# A nanobody against a Dehalococcoides putative phosphoribosyltransferase

The surface that the nanobody covered on this putative phosphoribosyltransferase from Dehalococcoides was built from helices and loops. It combined exposed aromatic rings with several arginines and a few acidic side chains.

Target sequence: MKLLHQSLKDTLLDLVFPQQCLVCSKEGKLFCAQCSDSLSYITPPVCTLCGHHTGDDGVCPQCMSGKIHLDGLRSVFNFEGGIAQAIYALKYHNLRSVAPLLGTFLADYLKQNPIPADIVVPVPIHHSRLKYRGYNQSLLLARELCLHTGLKLDEHWLERSLSSAPQARAKSRTERLENVKNAFIFKYPTTTTPRVIIIDDVATTGATLNACAATLKEAGALSVWGLTIARER

Starting nanobody: EVQLLESGGGEVQPGGSLRLSCAASGFTFSDYWTHWYRQAPGKQREWVSTISRKGYTIYAESVKGRFTISRDNAKNTLYLQMSSLRAEDTAVYYCARFDDDEGGEIVWGQGTLVTVKP

Computed backbone of the complex, before any changes:
Amino acid sequence: MKLLHQSLKDTLLDLVFPQQCLVCSKEGKLFCAQCSDSLSYITPPVCTLCGHHTGDDGVCPQCMSGKIHLDGLRSVFNFEGGIAQAIYALKYHNLRSVAPLLGTFLADYLKQNPIPADIVVPVPIHHSRLKYRGYNQSLLLARELCLHTGLKLDEHWLERSLSSAPQARAKSRTERLENVKNAFIFKYPTTTTPRVIIIDDVATTGATLNACAATLKEAGALSVWGLTIARER
Amino acid sequence: EVQLLESGGGEVQPGGSLRLSCAASGFTFSDYWTHWYRQAPGKQREWVSTISRKGYTIYAESVKGRFTISRDNAKNTLYLQMSSLRAEDTAVYYCARFDDDEGGEIVWGQGTLVTVKP
């Protein structure tokens, strides 16, 4: 009811009120030409595993010291400016125009930076967040990416664990990296060894993507890469 | 254990100001993104503002230019400075802890009531 009502209102508003630039409010596009020129793309060199901008080629100290299950993680933009605005518009009710736009950024990135993949999997949203948001933004992005690239989408292979005996919540990022493995389950093992891209909107530490990767490799995935719109600097 | 405790709510005239605080304990505050949400009577809880670990701030359109989120990692405290308050800002305000890529449950505070008198 809530999700349907808000989605319907958003659709009706789009039909009456044309899009405006998320940065400068200029009518026409979600990013006008001038604001598009200022988007903060992540440029090399980047860590080979987590995709943070670095001063050198190679693996950053954080990734060298951690249990990394991802074969790589890449992000198109730094989380700032118009991109941060667009991501939060996606999270909070401007779905009609924002998801296709952000999906185009992912598709263009893959064209220029190929990642071999057989299947795309969205990061599952925790049901407590789904309760307040009404949809999984990572699924919306994954759908748009697959529409533009022709890659296969599996919405259901990876899920949140229903075992909700909440332990004491992680008290540090190191503890979270070690403990998030139990947050996900796979619905079915595979008899193939697919190469997987996991989609999310923002990477901060990569902990969630790494836990998803661990679960998918346990299910039989050959390789698992994360791809996000943005990451925290 | 992990706890968030809001304070600073109260009654205020239209156009007035309030500063909300959220004291965090039981976790490494500087490791996490922190957020303000609010819930008006009979409505869904809605997002107000977010501040990243490194201090990047984002605001809902309805509060942009009037509210300022900030954090003090040394004091484990999140703040919301509210100005030019309006009747529609009347709500229970909640602080929250989660990173956008965190898979876990959102940690909520108990809330603090802000009432803007007509």
């Amino acid at each position: 009811m809530k999700l349907l009502h808000q989605s319907l209102k958003d659709t009706l508003l789009d039909l009456v009120f044309p899009q405006q630039c998320l940065v400068c409010s200029k009518e026409g596009k979600l990013f006008c030409a001038q604001c598009s020129d200022s988007l903060s793309y992540i440029t090399p060199p980047v860590c080979t595993l987590c995709g943070h901008h670095t001063g050198d080629d190679g693996v950053c100290p954080q990734c060298m010291s951690g249990k990394i299950h991802l074969d790589g993680l890449r992000s198109v933009f730094n989380f700032e400016g118009g991109i941060a605005q667009a991501i939060y518009a996606l999270k909070y009710h401007n779905l009609r125009s924002v998801a296709p736009l952000l999906g185009t950024f992912l598709a263009d990135y893959l064209k220029q930076n190929p990642i071999p993949a057989d299947i795309v999997v969205p990061v599952p949203i925790h049901h407590s967040r789904l309760k307040y948001r009404g949809y999984n933004q990572s699924l919306l992005l994954a759908r748009e990416l697959c529409l533009h690239t022709g890659l296969k989408l599996d919405e259901h292979w990876l899920e949140r664990s229903l075992s909700s005996a909440p332990q004491a919540r992680a008290k540090s990022r190191t503890e979270r990296l070690e403990n998030v493995k139990n947050a996900f389950i796979f619905k079915y093992p595979t008899t193939t060894t697919p190469r997987v891209i996991i989609i999310d909107d923002v990477a901060t530490t990569g902990a969630t993507l790494n836990a998803c990767a661990a679960t998918l490799k346990e299910a039989g995935a050959l390789s698992v890469w994360g791809l996000t719109i943005a990451r925290e600097r | 254990e992990v706890q968030l405790l809001e304070s600073g709510g109260g009654e205020v005239q239209p156009g007035g100001s309030l500063r909300l605080s959220c004291a965090a304990s039981g976790f490494t505050f500087s490791d996490y993104w922190t957020h303000w949400y609010r819930q008006a009577p009979g409505k869904q809880r809605e997002w107000v503002s977010t501040i990243s670990r490194k201090g990047y701030t984002i605001y809902a359109e309805s509060v942009k230019g009037r509210f300022t989120i900030s954090r003090d990692n040394a004091k484990n405290t999140l703040y919301l400075q509210m100005s030019s308050l309006r009747a529609e800002d009347t709500a229970v305000y909640y602080c929250a802890r989660f990173d956008d890529d965190e898979g876990g449950e959102i940690v909520w505070g108990q809330g603090t009531l802000v009432t803007v008198k007509p």

All structures and binding outcomes here were predicted by computer, not measured. Each variant was compared with the parent sequence, meaning the best design up to that point. Residues are numbered sequentially along each chain, not by an antibody scheme.

## Tryptophan 33 to phenylalanine and isoleucine 106 to arginine

Changing tryptophan 33 to phenylalanine and isoleucine 106 to arginine gave a variant predicted to outperform the starting sequence. In CDR1, Phe33 still rested against target Phe79, Thr204 and Glu232, while binder Ser52 took over the hydrogen bond to Glu232. In CDR3, Arg106 kept contact with target Arg129 despite their like charges. Both replacements were carried forward, and neither could be credited alone.

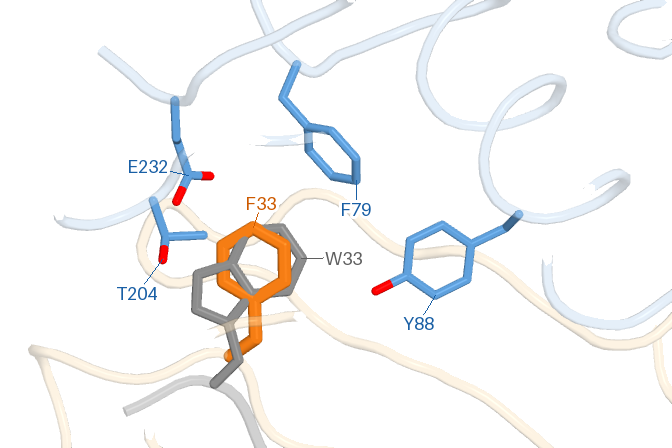
Tryptophan 33 to phenylalanine, with the old side chain gray, the new one orange, and target Phe79, Tyr88, Thr204 and Glu232 blue. Each close-up shows one of several predicted models, with close polar atoms joined by dashes; the description keeps to bonds found in a majority of the models.

## Aspartate 31 to alanine and arginine 106 to tyrosine

With aspartate 31 changed to alanine and arginine 106 to tyrosine, the modelled hold on the target was looser than the parent's. CDR1 position 31 lost its faint contact with target Arg173, while Tyr106 still lay against target Arg129. A backbone hydrogen bond between binder Thr28 and target Lys171 also disappeared, suggesting a less securely seated CDR1.

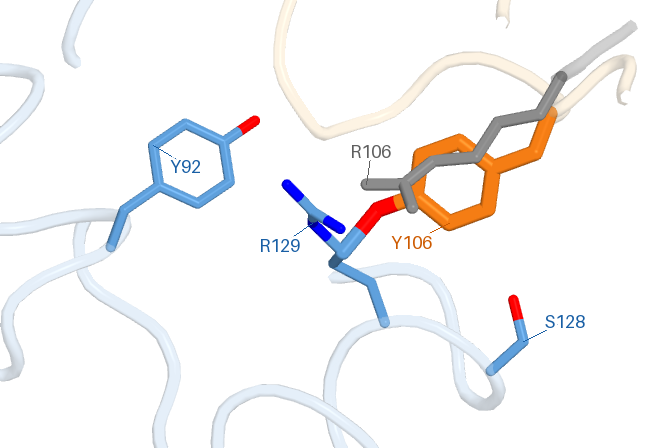
Arginine 106 to tyrosine, beside target Tyr92, Ser128 and Arg129.

## Phenylalanine 98 to tryptophan

Changing phenylalanine 98 to tryptophan left predicted binding about the same. The old CDR3 ring only grazed target Tyr92, and the new one only grazed Tyr92 and Arg133. Extra aromatic surface apparently found little to rest on, and phenylalanine stayed.

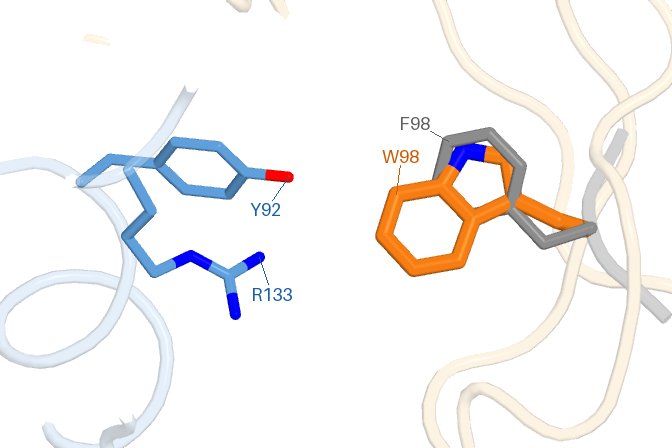
Phenylalanine 98 to tryptophan, with target Tyr92 and Arg133.

## Isoleucine 58 to leucine and aspartate 99 to tyrosine

The variant taking isoleucine 58 to leucine and aspartate 99 to tyrosine was predicted to associate far less readily than the parent. Ile58 in CDR2 had nestled against target Phe79, Ala84 and Tyr88, and Asp99 in CDR3 against target Arg176. No reliable binding arrangement emerged, so altered branching, lost charge and added bulk all remained possible causes.

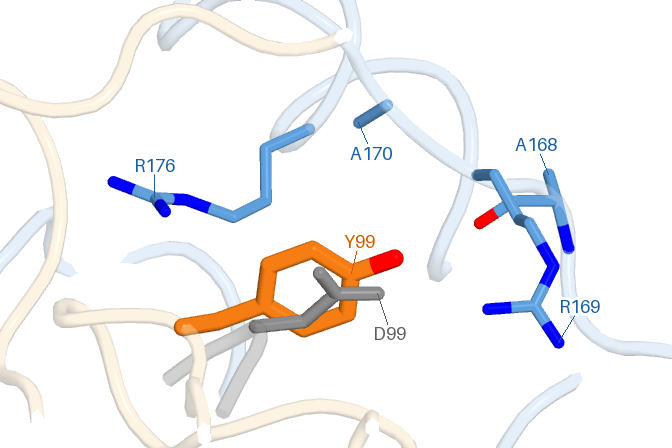
Aspartate 99 to tyrosine, laid onto the parent's pose near target Ala168, Arg169, Ala170 and Arg176.

## Tyrosine 56 to valine

After the change of tyrosine 56 to valine, the complex was predicted to form more readily. This CDR2 tyrosine had hydrogen-bonded to target Gln85 and the Gly81 backbone. Valine gave up both bonds and settled against target Phe79 and Glu80, while binder Ile58 gained contact with target Gln85. A compact nonpolar group probably fitted better beside the target's ring, and Val56 was carried forward.

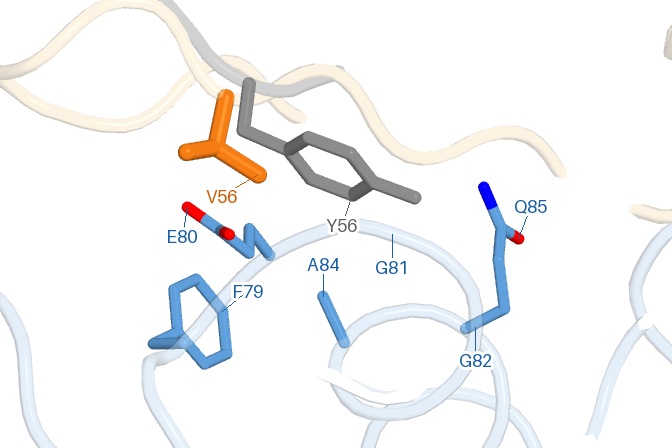
Tyrosine 56 to valine, with target Phe79, Glu80, Gly81, Gly82, Ala84 and Gln85.

## Tyrosine 59 to leucine

The tyrosine 59 to leucine variant roughly matched the parent sequence in predicted binding and was not kept. Either residue at this CDR2 position merely brushed target Gln85. A salt bridge between binder Glu102 and target Arg176 was lost without evident cost.

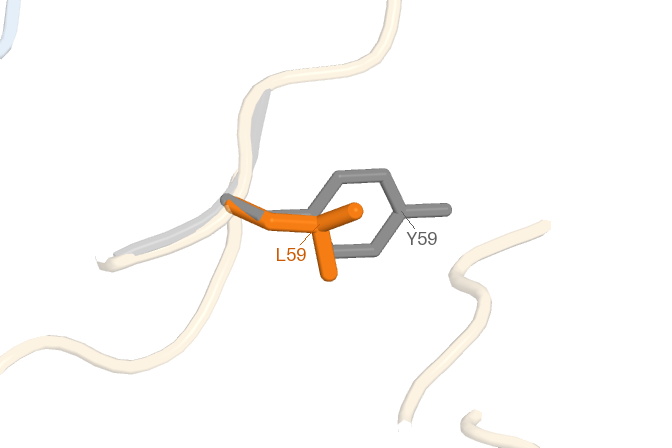
Tyrosine 59 to leucine, with no target residue close enough to be drawn.

## Phenylalanine 33 to tryptophan and valine 56 to tyrosine

Returning phenylalanine 33 to tryptophan and valine 56 to tyrosine loosened the computed hold on the target. Trp33 recovered its hydrogen bond to target Glu232, and Tyr56 its bond to the target's Gly81 backbone, but binder Lys54 no longer leaned on Glu232. Fit may have mattered more than these bonds, although the two replacements' effects could not be separated.

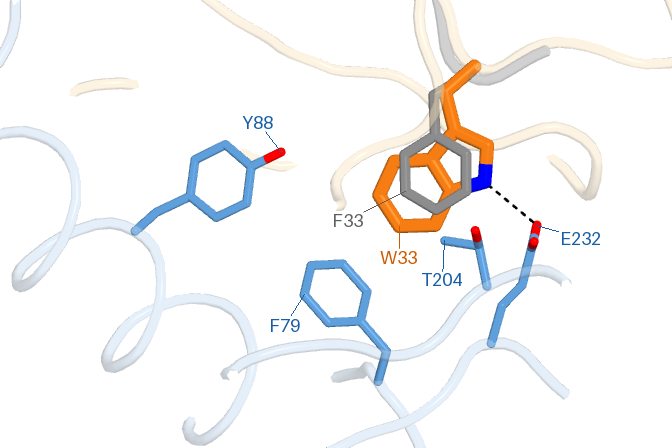
Phenylalanine 33 to tryptophan, among target Phe79, Tyr88, Thr204 and Glu232.

## Isoleucine 58 to tryptophan

Changing isoleucine 58 to tryptophan lowered predicted binding sharply. Isoleucine had fitted among target Phe79, Ala84, Gln85 and Tyr88, whereas the variant could not be placed with confidence. This largely hydrophobic patch may have been too closely shaped around isoleucine to admit an indole.

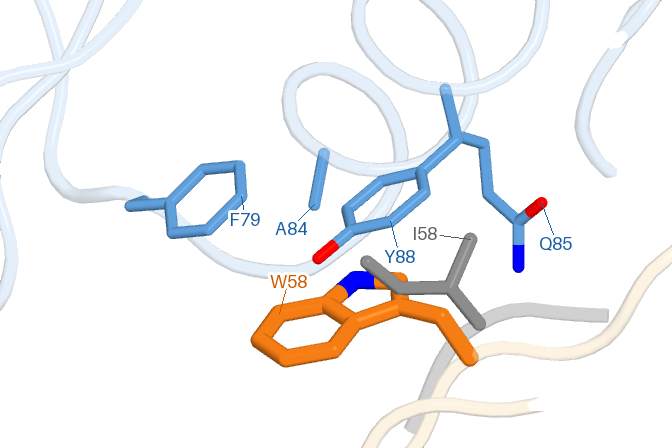
Isoleucine 58 to tryptophan, with target Phe79, Ala84, Gln85 and Tyr88.

## Phenylalanine 33 to valine

The phenylalanine 33 to valine variant was expected to associate far less readily than the parent. The ring had spanned target Phe79, Thr204 and Glu232, as tryptophan also could. Valine was probably too short to do so, though there was no dependable pose to confirm this.

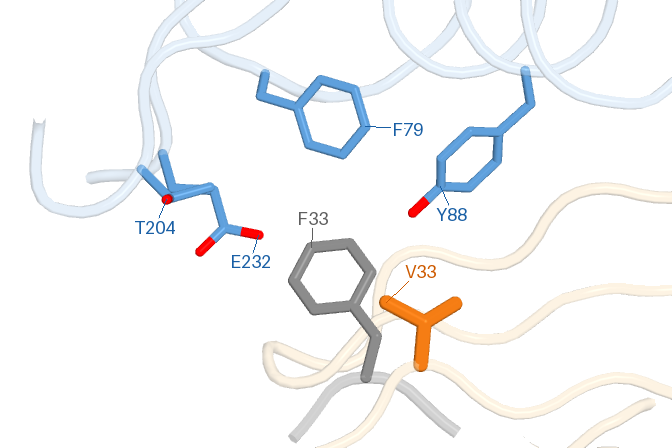
Phenylalanine 33 to valine, near target Phe79, Tyr88, Thr204 and Glu232.

## Threonine 57 to asparagine

With threonine 57 changed to asparagine, the complex was predicted to form about as readily as before. The CDR2 threonine had only skimmed target Gln85, and asparagine found no lasting partner. This side chain seemed to contribute little, and the parent stayed unchanged.

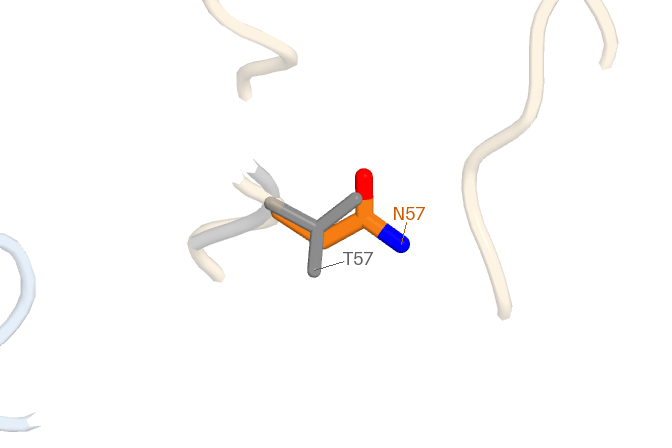
Threonine 57 to asparagine, with no target residue near enough to appear.

## Threonine 28 to aspartate and serine 52 to asparagine

Predicted engagement faded greatly on changing threonine 28 to aspartate and serine 52 to asparagine. Thr28 in CDR1 had hydrogen-bonded to the backbone of target Lys171, and Ser52 in CDR2 had lightly touched target Phe79 and Glu232. Disturbed backbone pairing or crowding was plausible, but the variant's uncertain placement left the cause open.

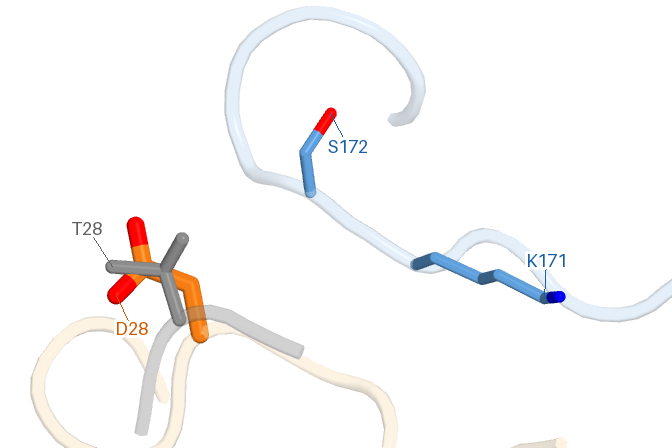
Threonine 28 to aspartate, beside target Lys171 and Ser172.

## Arginine 106 to histidine

The arginine 106 to histidine variant stood about level with the parent in predicted binding. Arginine had touched target Arg129 while bringing positive charge close to it and to Arg133, whereas histidine made no persistent contact. Lost packing and relieved repulsion may have cancelled, and Arg106 remained.

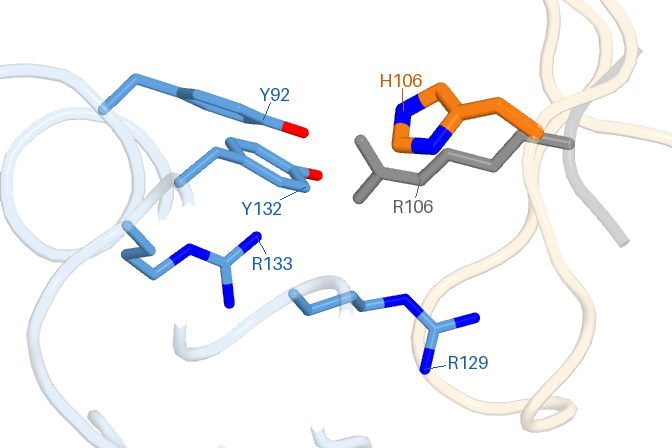
Arginine 106 to histidine, with target Tyr92, Arg129, Tyr132 and Arg133.

## Valine 56 to phenylalanine

Judged against the parent, the valine 56 to phenylalanine variant had a far looser modelled hold. The ring lay against target Glu80, Gly81 and Ala84 but missed Phe79, and binder Asp101 lost contacts with target Ala203 and the Thr204 backbone. Phenylalanine brought tyrosine's bulk without its hydrogen-bonding hydroxyl, which might explain the large drop.

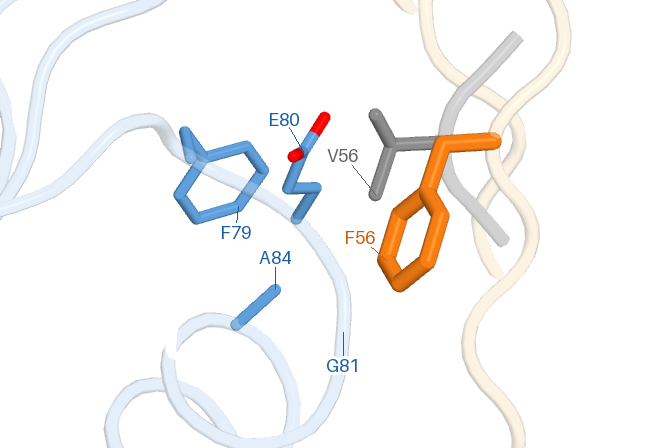
Valine 56 to phenylalanine, beside target Phe79, Glu80, Gly81 and Ala84.

## Arginine 53 to asparagine

Changing arginine 53 to asparagine greatly lowered predicted binding. This CDR2 arginine had formed a salt bridge with target Glu232, which the shorter, neutral asparagine scarcely reached. That attraction apparently outweighed any repulsion from nearby target Arg173.

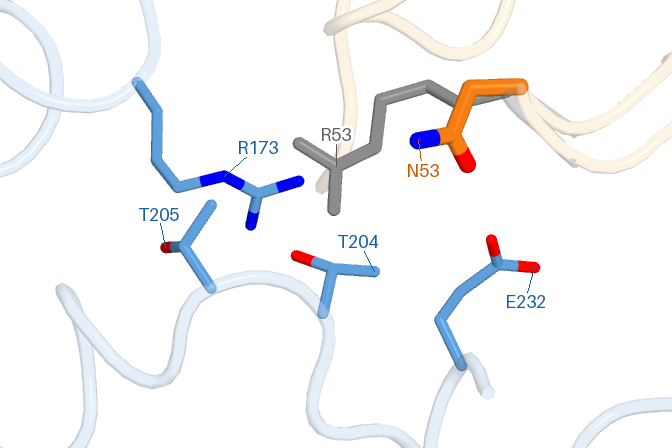
Arginine 53 to asparagine, with target Arg173, Thr204, Thr205 and Glu232.

## Phenylalanine 98 to glutamate

The phenylalanine 98 to glutamate variant was predicted to associate more readily than the parent. Where phenylalanine and tryptophan had hardly met the target, glutamate lay against target Arg129 and formed a salt bridge with it. Binder Ser52, Arg53 and Lys54 also gained hydrogen bonds to target Glu232 or Arg233. Complementary charge seemed more useful here than aromatic area, and Glu98 was kept.

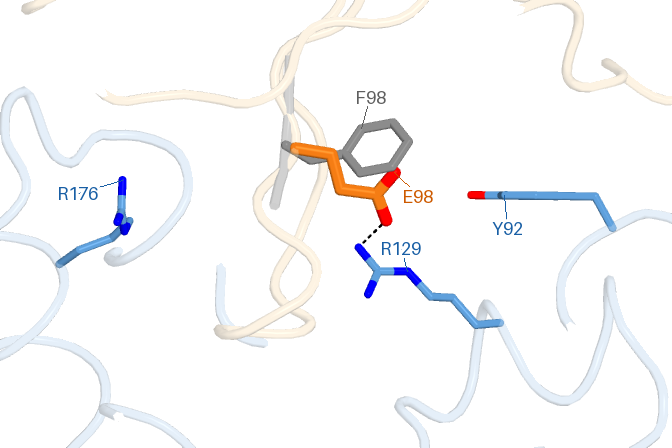
Phenylalanine 98 to glutamate, with target Tyr92, Arg129 and Arg176.

## The resulting design

The best design carried Phe33, Val56, Glu98 and Arg106. It was predicted to bind far better than the starting nanobody, through a confidently modelled interface.

Final sequence: EVQLLESGGGEVQPGGSLRLSCAASGFTFSDYFTHWYRQAPGKQREWVSTISRKGVTIYAESVKGRFTISRDNAKNTLYLQMSSLRAEDTAVYYCAREDDDEGGERVWGQGTLVTVKP

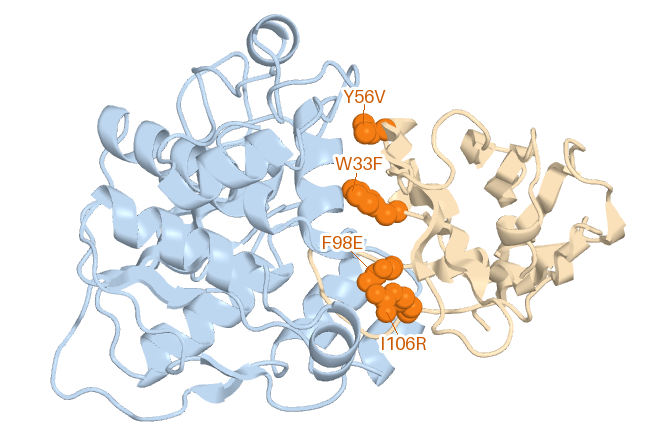
The whole final complex, with the target pale blue, the binder pale orange and the side chains that differ from the start as orange spheres.

## What this target wanted from a binder

Around target Phe79, the predictions favored nonpolar side chains of particular sizes: an aromatic ring at binder position 33, a compact valine at 56 and isoleucine at 58. They also favored opposite charges, pairing binder Arg53 with target Glu232 and binder Glu98 with target Arg129. Binder Thr28, on the backbone of target Lys171, and binder Asp99, against target Arg176, looked worth preserving, although neither was replaced alone.

Binder positions 57, 59 and 106 tolerated the single replacements tried, without gain. The predictions argued against shrinking position 33 to valine, placing large rings at 56 or 58, and removing the long, positive side chain at 53.